# Fitting a minibinder to a halobacterial Mrr domain

How does a small protein hold on to a surface that mixes nonpolar side chains, exposed backbone and acidic groups? It has to cover the nonpolar parts while leaving every polar group either a partner or access to water. That is the problem posed by our target, a type IV restriction endonuclease Mrr domain-containing protein from Halobacteria. Every verdict on binding here comes from a computed assessment of a modelled structure, and nothing is measured.

Here is the target: MTESGWAKTLASATEMETELRDDGWEVITVRAGHVAPEPPAHGDTDRFGLIYLAQGEDADNFTNAVERAAFDGYEVFNRRKGEDLFVLTRLTDAERDLAVLLVGAVNLAHAGDLATAARKRGVMYSHVQLLDGTHLSSFRHDDPSDFLPEDV

And here is the starting binder: GRKLLRKFAESAVEEGVIDESDKKRILAAADDVDKLLRYVNNFIYFVNNPPGSFDPDAKKYLLEVARELKVVLEKAKRAQQ

This is the structural model for those sequences.
């Protein structure tokens, strides 16, 4: 009997939401079951990384939150199952008691070029967008190893 | 036309790529060919990079519908010239 990696990751996000909200934090969760790796060769920027497709129901709350926030840190919780990396990134603005939980599933078979670039530069980004291409926000990661298992 | 656009949006929700809020936004843009092309092009981009557990038959079906819609929209865009 096996619970899916996605379902386990969503359950972890729900537990974290509850705990943060009980501590008085405002929490916005973005659930992006589709995440595209974007290596430098496919973009016009050095801001290569992961492109999260935000669902429409999350977009307004996320946009409102990122317009107000000055995020000062992040932590990554991941779970690998087969070719998938299930990622929960908690971004925090401790002065405002505001957290964003960015939940995604990355197919590591498509992440090789991104992994090469991110390891070389020691940096990568998360970009959140809507289906129509509207850019909602970007986050810099100074430790890309949280998104890149050693064998990718 | 409009039937194909609805088929696209409904199928994308059924397979879990987008939600009902996204579907409403797509259908509200039914008269905006440029915006619909952005939706379809980005959809194709993301569905070509699905998680490994995503059903390959669903991927194939969604790409077929999206590409058919893209052809229709490109013809409509040329006709506006």
């Amino acid at each position: 009997m096996t619970e899916s990696g996605w379902a386990k990751t969503l359950a972890s996000a729900t537990e974290m939401e509850t705990e943060l909200r009980d501590d008085g934090w405002e929490v916005i969760t973005v659930r992006a079951g589709h995440v595209a790796p974007e290596p430098p060769a496919h973009g016009d920027t050095d801001r290569f990384g992961l492109i999260y497709l935000a669902q429409g129901e999350d977009a307004d709350n996320f946009t409102n939150a990122v317009e107000r926030a000055a995020f000062d840190g992040y932590e990554v919780f991941n779970r690998r199952k087969g070719e998938d990396l299930f990622v929960l990134t908690r971004l925090t603005d401790a002065e405002r008691d505001l957290a964003v939980l960015l939940v995604g599933a990355v197919n590591l078979a498509h992440a090789g070029d991104l992994a090469t670039a991110a390891r070389k530069r020691g940096v990568m980004y998360s970009h959140v967008q809507l289906l129509d291409g509207t850019h909602l926000s970007s986050f810099r990661h100074d430790d890309p190893s949280d998104f890149l298992p050693e064998d990718v | 036309g409009r039937k194909l656009l609805r088929k696209f949006a409904e199928s994308a929700v059924e397979e879990g790529v987008i939600d009902e809020s996204d579907k409403k936004r797509i259908l509200a843009a039914a008269d905006d060919v440029d915006k619909l092309l952005r939706y379809v092009n980005n959809f194709i981009y993301f569905v070509n990079n699905p998680p490994g557990s995503f059903d390959p038959d669903a991927k194939k079906y969604l790409l077929e519908v999206a590409r058919e819609l893209k052809v229709v929209l490109e013809k409509a865009k040329r006709a506006q010239q």

Let's get our bearings. The binder's helix 3 lies across the target's strands, and the loop after it reaches target H34, D84 and N107. Helix 2 and the loop before it meet the target around G56, where a target helix begins. We compare each variant with the incumbent, the best design so far, and every change is in the binder.

## Helix 3 and the target's strands

We begin in helix 3 with R38M, which is predicted to be strongly deleterious. The arginine only grazes target L131 and D132, yet with methionine the binder cannot be placed reliably. Losing a positive charge beside an acidic surface may matter, although such light contact hardly explains so large an effect.

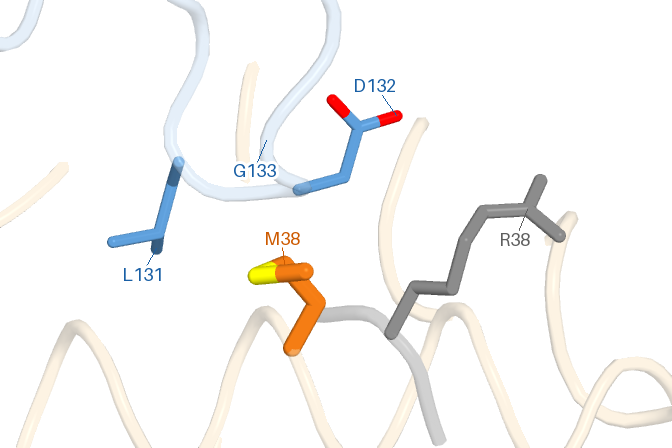
R38M near target L131, D132 and G133, with the old side chain in gray, the new one in orange and target residues in blue. Each close-up shows one of several predicted models, with close polar atoms joined by dashes; the text follows the consensus of the predictions, so the two can differ.

With F43D, further along the helix, predicted binding is much weaker. The phenylalanine rests against target L131, and the aspartate variant has no well-defined binding mode. Presumably a carboxylate, which is costly to take out of water, makes a poor cover for a leucine.

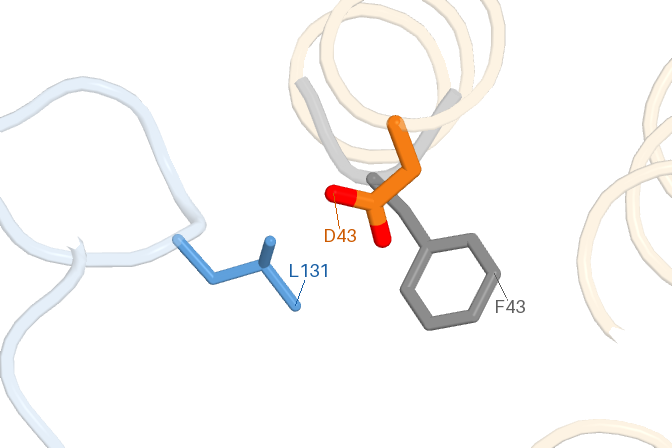
F43D beside target L131, with the variant overlaid on the earlier design's pose.

Next comes F46S, and it is predicted to be severely damaging. This helix 3 ring nestles among target H34, A36, I51, Y52, L53 and Q129. Serine yields no convincing complex, probably because its small polar side chain leaves that broad surface unfilled. The starting design remains the incumbent.

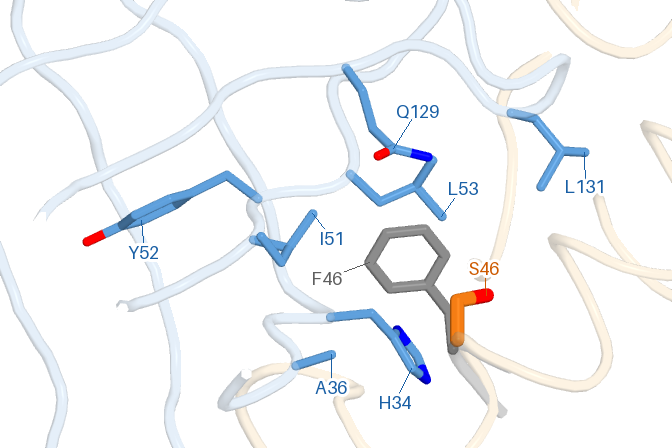
F46S overlaid on the earlier design's pose, among target H34, A36, I51, L53 and Q129.

## Helices 1 and 2 and the loops

In helix 1, E14K is predicted to be beneficial. Neither glutamate nor lysine makes a lasting contact with the target, though binder D19 gains packing against target G56. Trading a negative charge for a positive one may suit an acidic target at a distance, but that is an inference. We carry E14K forward.

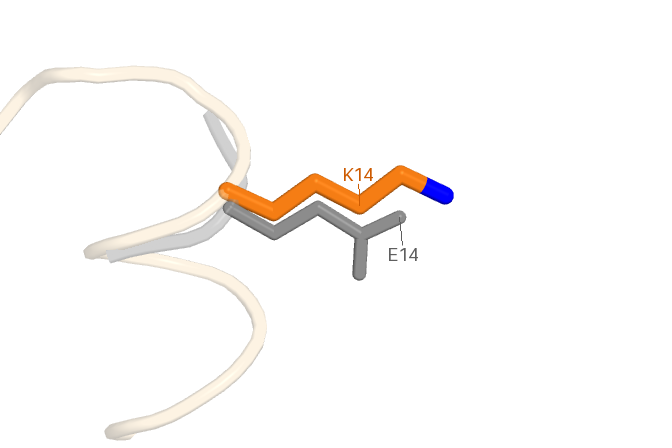
E14K, with no target residue close enough to be drawn.

G52E, in the loop after helix 3, makes predicted binding far weaker. The backbone hydrogen bond to target D84 survives, the glutamate adds one to the backbone of target E83, and the backbone of binder G16 gains one to target Q55. But the new carboxylate sits close to that of target D84. Repulsion, perhaps with the loss of glycine's flexibility, seems to outweigh the added bonds.

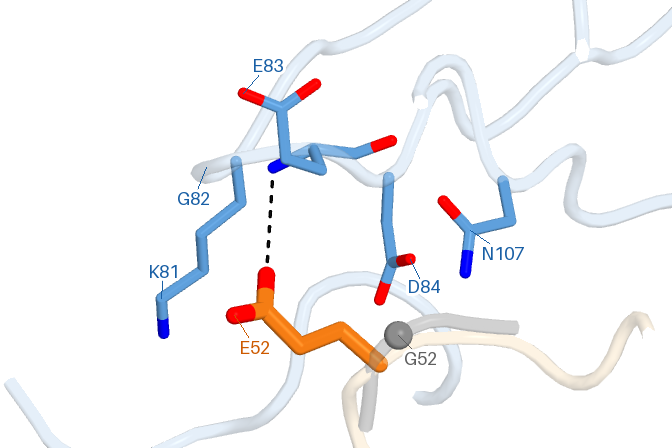
G52E with target K81, G82, E83, D84 and N107.

Now take D19H, in the loop before helix 2: it is predicted to be highly deleterious. The aspartate lies against target Q55, G56 and E57, hydrogen bonding to the backbone of G56 and E57 despite the latter's like charge. Histidine leaves the binder's placement uncertain. A short carboxylate is a classic partner for backbone amides at the start of a helix, and a bulkier ring probably cannot copy it.

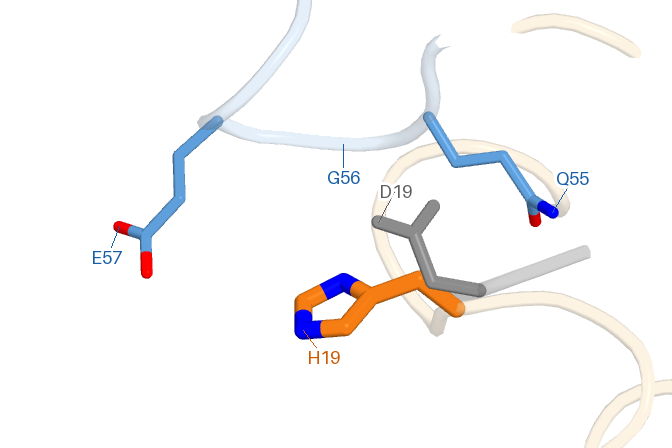
D19H beside target Q55, G56 and E57.

Back in the loop after helix 3, P51K is predicted to be very damaging. Proline sits against target H34, whereas lysine gives no dependable model of the complex. The change removes both a compact nonpolar ring and a restraint on the backbone, and either loss could contribute.

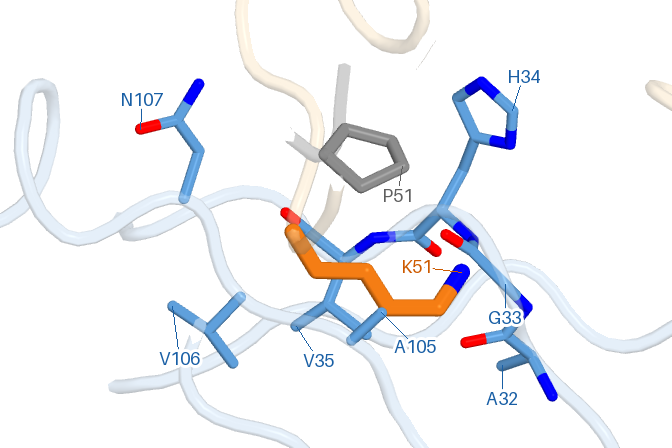
P51K overlaid on the earlier design's pose, near target G33, H34, A105 and N107.

For R25E, in helix 2, predicted binding is much weaker. The arginine, salt-bridged to target D60 in the starting design, only brushes target G56, A59, D60 and L130 in the incumbent. Glutamate holds on to none of them. Elsewhere, binder D19 loses its packing against target G56 and binder F43 leaves target L131, while binder G16 and P51 gain contacts with target Q55 and A105, respectively. Repulsion from target D60 plausibly shifts the whole fit.

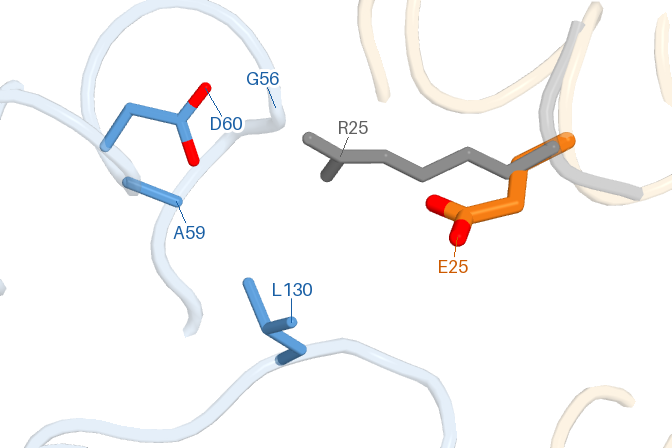
R25E with target G56, A59, D60 and L130.

## Helix 3 and the loop that follows it

K35L, in helix 3, is predicted to be advantageous. Lysine scarcely reaches target D132, while leucine settles against it. You might expect lysine to suit an aspartate, but it forms no salt bridge here, and a helix-friendly side chain that packs may be worth more. The incumbent now carries E14K+K35L.

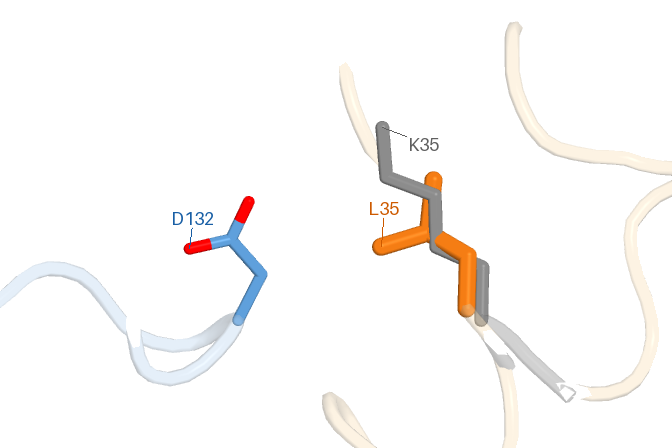
K35L beside target D132.

We return to the loop with P51Q, which is predicted to be strongly deleterious. The incumbent's proline still touches target H34, and with glutamine no clear docking arrangement emerges. Since a neutral replacement also fares badly, lysine's charge is unlikely to be the whole story. Proline's shape or rigidity is the likelier requirement.

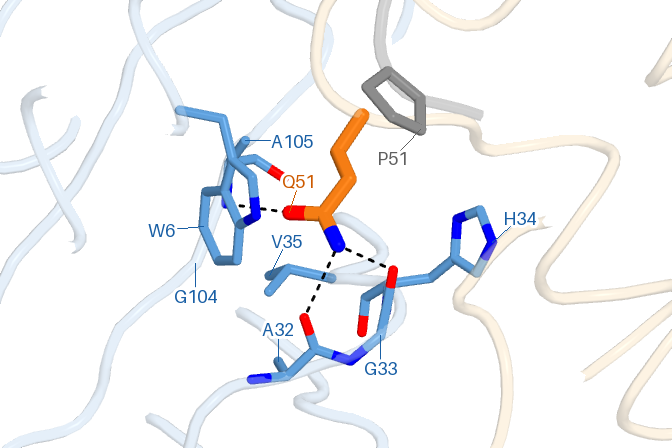
P51Q near target G33, H34, V35 and A105.

In the same loop, F54Q gives far weaker predicted binding. Phenylalanine leans on target H34, but glutamine finds no stable partner. Packing also disappears between binder S21, F43 and N49 and target G56, L131 and A36, respectively. That spread suggests the ring helps seat the binder as a whole.

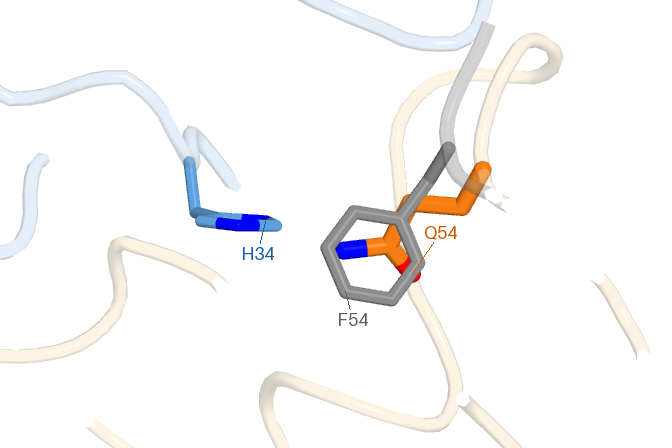
F54Q beside target H34.

What about F46Y, in helix 3? It is predicted to be severely damaging. Tyrosine adds only a hydroxyl to the ring lodged among target H34, A36, I51, Y52, L53 and Q129, yet the modelled complex becomes unreliable. The pocket may offer that hydroxyl neither room nor a hydrogen-bond partner.

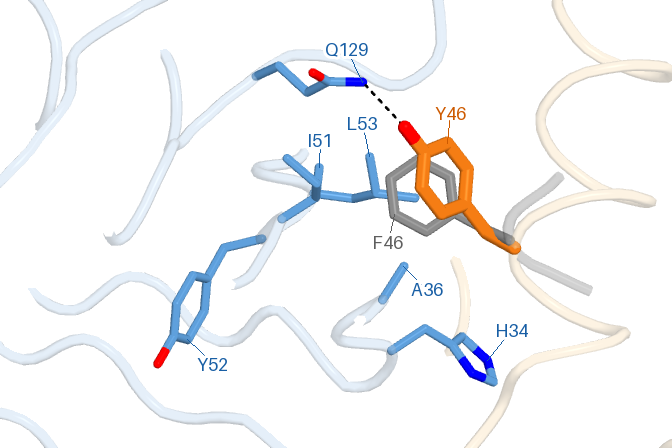
F46Y among target H34, A36, I51, Y52, L53 and Q129.

F46S comes up again, now on top of E14K+K35L, and predicted binding is again much weaker. Without the ring against target I51, L53 and their neighbours, the binder has no settled position. The gains made elsewhere apparently cannot pay for an empty pocket.

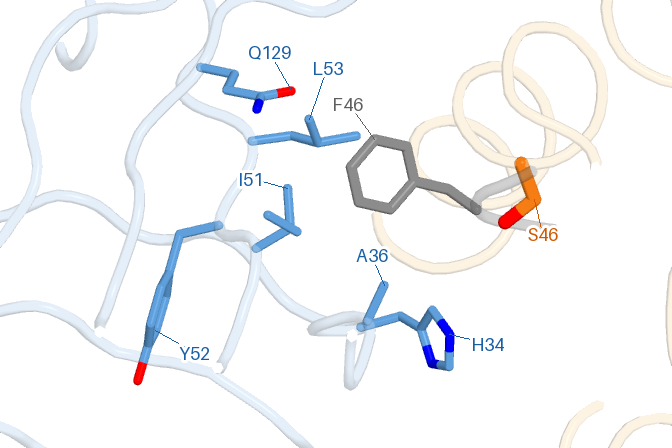
F46S with target H34, A36, I51, Y52, L53 and Q129.

At the same position, F46N is predicted to be highly deleterious. Where phenylalanine spans the target's strands from H34 to Q129, asparagine produces no trustworthy fit. Its amide is planar, but probably too short and too polar to stand in for a benzene ring.

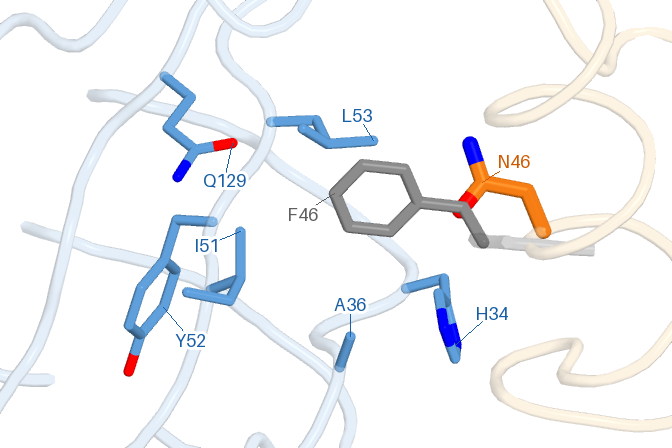
F46N among target H34, A36, I51, Y52, L53 and Q129.

One residue earlier, Y45Q is predicted to be very damaging. Tyrosine combines packing against target A36 with a hydrogen bond to target E38, and the glutamine variant cannot be docked with confidence. Glutamine can form hydrogen bonds too, but it likely lacks the reach and flat surface to do both jobs.

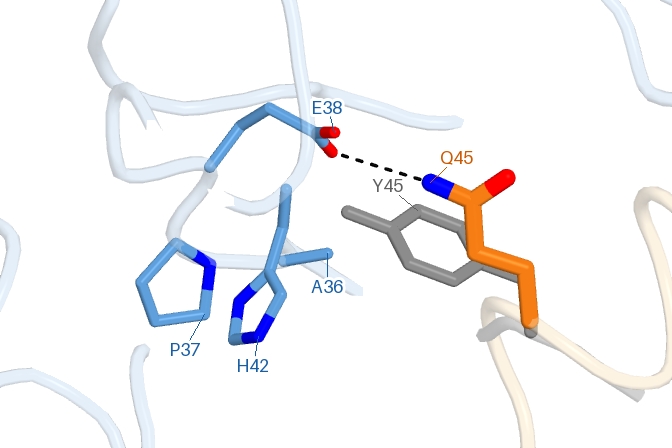
Y45Q near target A36, P37, E38 and H42.

## Around target G56 and the end of helix 3

With S21T, in helix 2, predicted binding is stronger. Serine touches target G56, and threonine extends that contact to target E57. The extra methyl group seems to improve the local fit, even though binder V17 loses a backbone hydrogen bond to target Q55 and binder N49 loses packing against target P37. The incumbent becomes E14K+S21T+K35L.

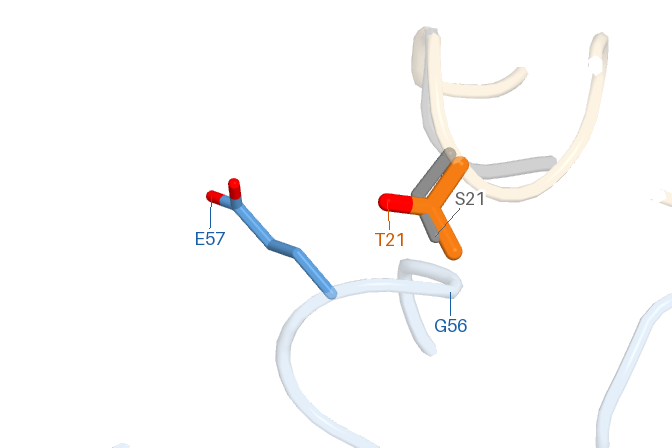
S21T beside target G56 and E57.

D19V, in the neighbouring loop, is predicted to be strongly deleterious. Valine keeps only the packing against target Q55, giving up the hydrogen bonds to the backbone of target G56 and E57. Binder D22 loses its bond to target G56 too, and binder V17 and T21 lose some packing. New contacts, including a salt bridge from binder R25 to target D60, do not compensate. Together with D19H, this suggests that aspartate's backbone bonds are worth more than relief from the like charge of target E57.

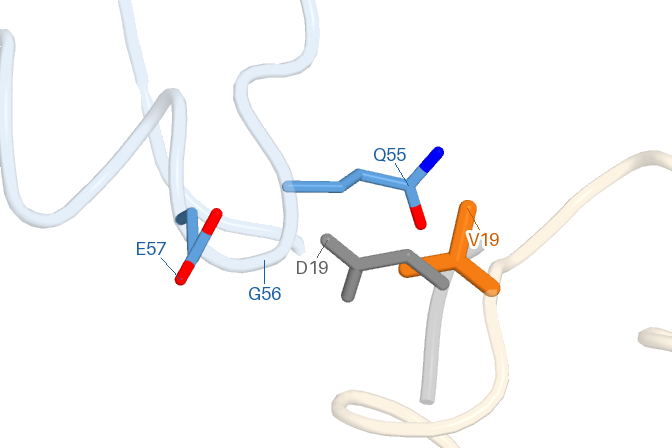
D19V with target Q55, G56 and E57.

In helix 3, F46L makes predicted binding far weaker. The incumbent's ring contacts target H34, A36, I51, L53 and Q129, while leucine leaves the binding mode unresolved. So nonpolar character alone appears insufficient. Across serine, tyrosine, asparagine and leucine, the simplest reading is that the pocket fits phenylalanine's size, flatness and lack of polarity together.

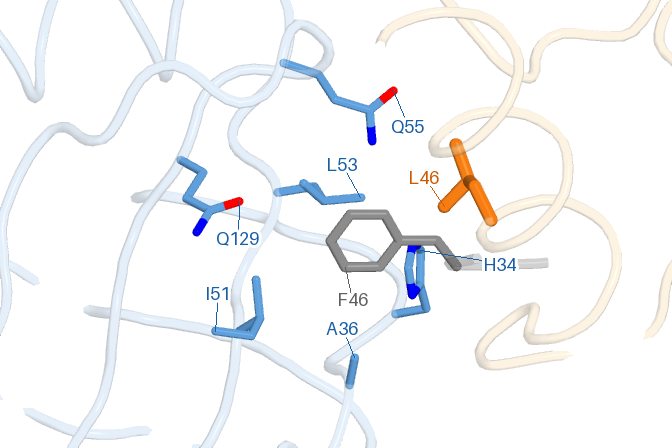
F46L among target H34, A36, I51, L53, Q55 and Q129.

Just past helix 3, N49Q is predicted to be beneficial. Asparagine hydrogen bonds to target H110 in the starting design, but in the incumbent it only skims target V35, P37 and H110. Glutamine lies against target A36 and H110, presumably because its extra methylene supplies the reach. We keep this change.

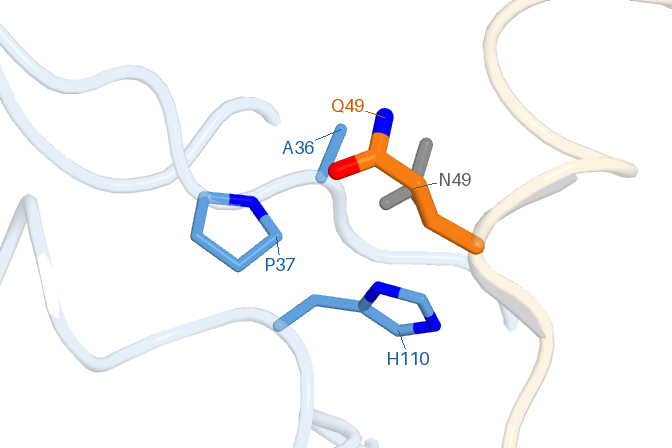
N49Q near target A36, P37 and H110.

## The whole interface

The best design overall is E14K+S21T+K35L+N49Q. Its predicted binding is much stronger than that of the starting design, and its interface is modelled with confidence.

Here is its sequence: GRKLLRKFAESAVKEGVIDETDKKRILAAADDVDLLLRYVNNFIYFVNQPPGSFDPDAKKYLLEVARELKVVLEKAKRAQQ

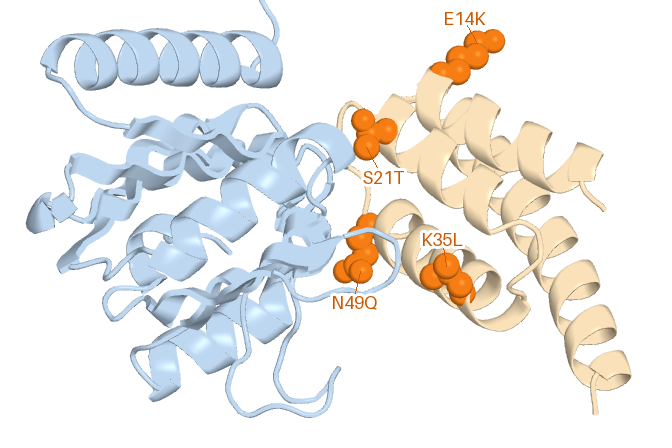
The whole final complex, with the target in pale blue, the binder in pale orange and the side chains that differ from the start as orange spheres.

So what does this target want from a binder? The predictions favor an aromatic face on helix 3: F46 in the pocket around target I51 and L53, F43 against target L131, and Y45 bridging target A36 and E38. In the following loop, they favor P51 and F54 against target H34, and glycine over glutamate at position 52, whose backbone bonds to target D84. On the other side, they favor binder D19 as a short hydrogen-bond acceptor for the backbone of target G56 and E57.

Around those anchors, the predictions favor side chains that turn a near miss into packing, as binder T21, L35 and Q49 do. They also prefer lysine at binder position 14 and arginine at 25 and 38 to the alternatives tried, although K35L shows that a positive charge is not always the better choice. What they advise against is adding a carboxylate near target D60, D84 or L131, giving up the binder's loop proline or its bonds to the target backbone, and replacing the aromatic anchors, even with something as similar as tyrosine at position 46.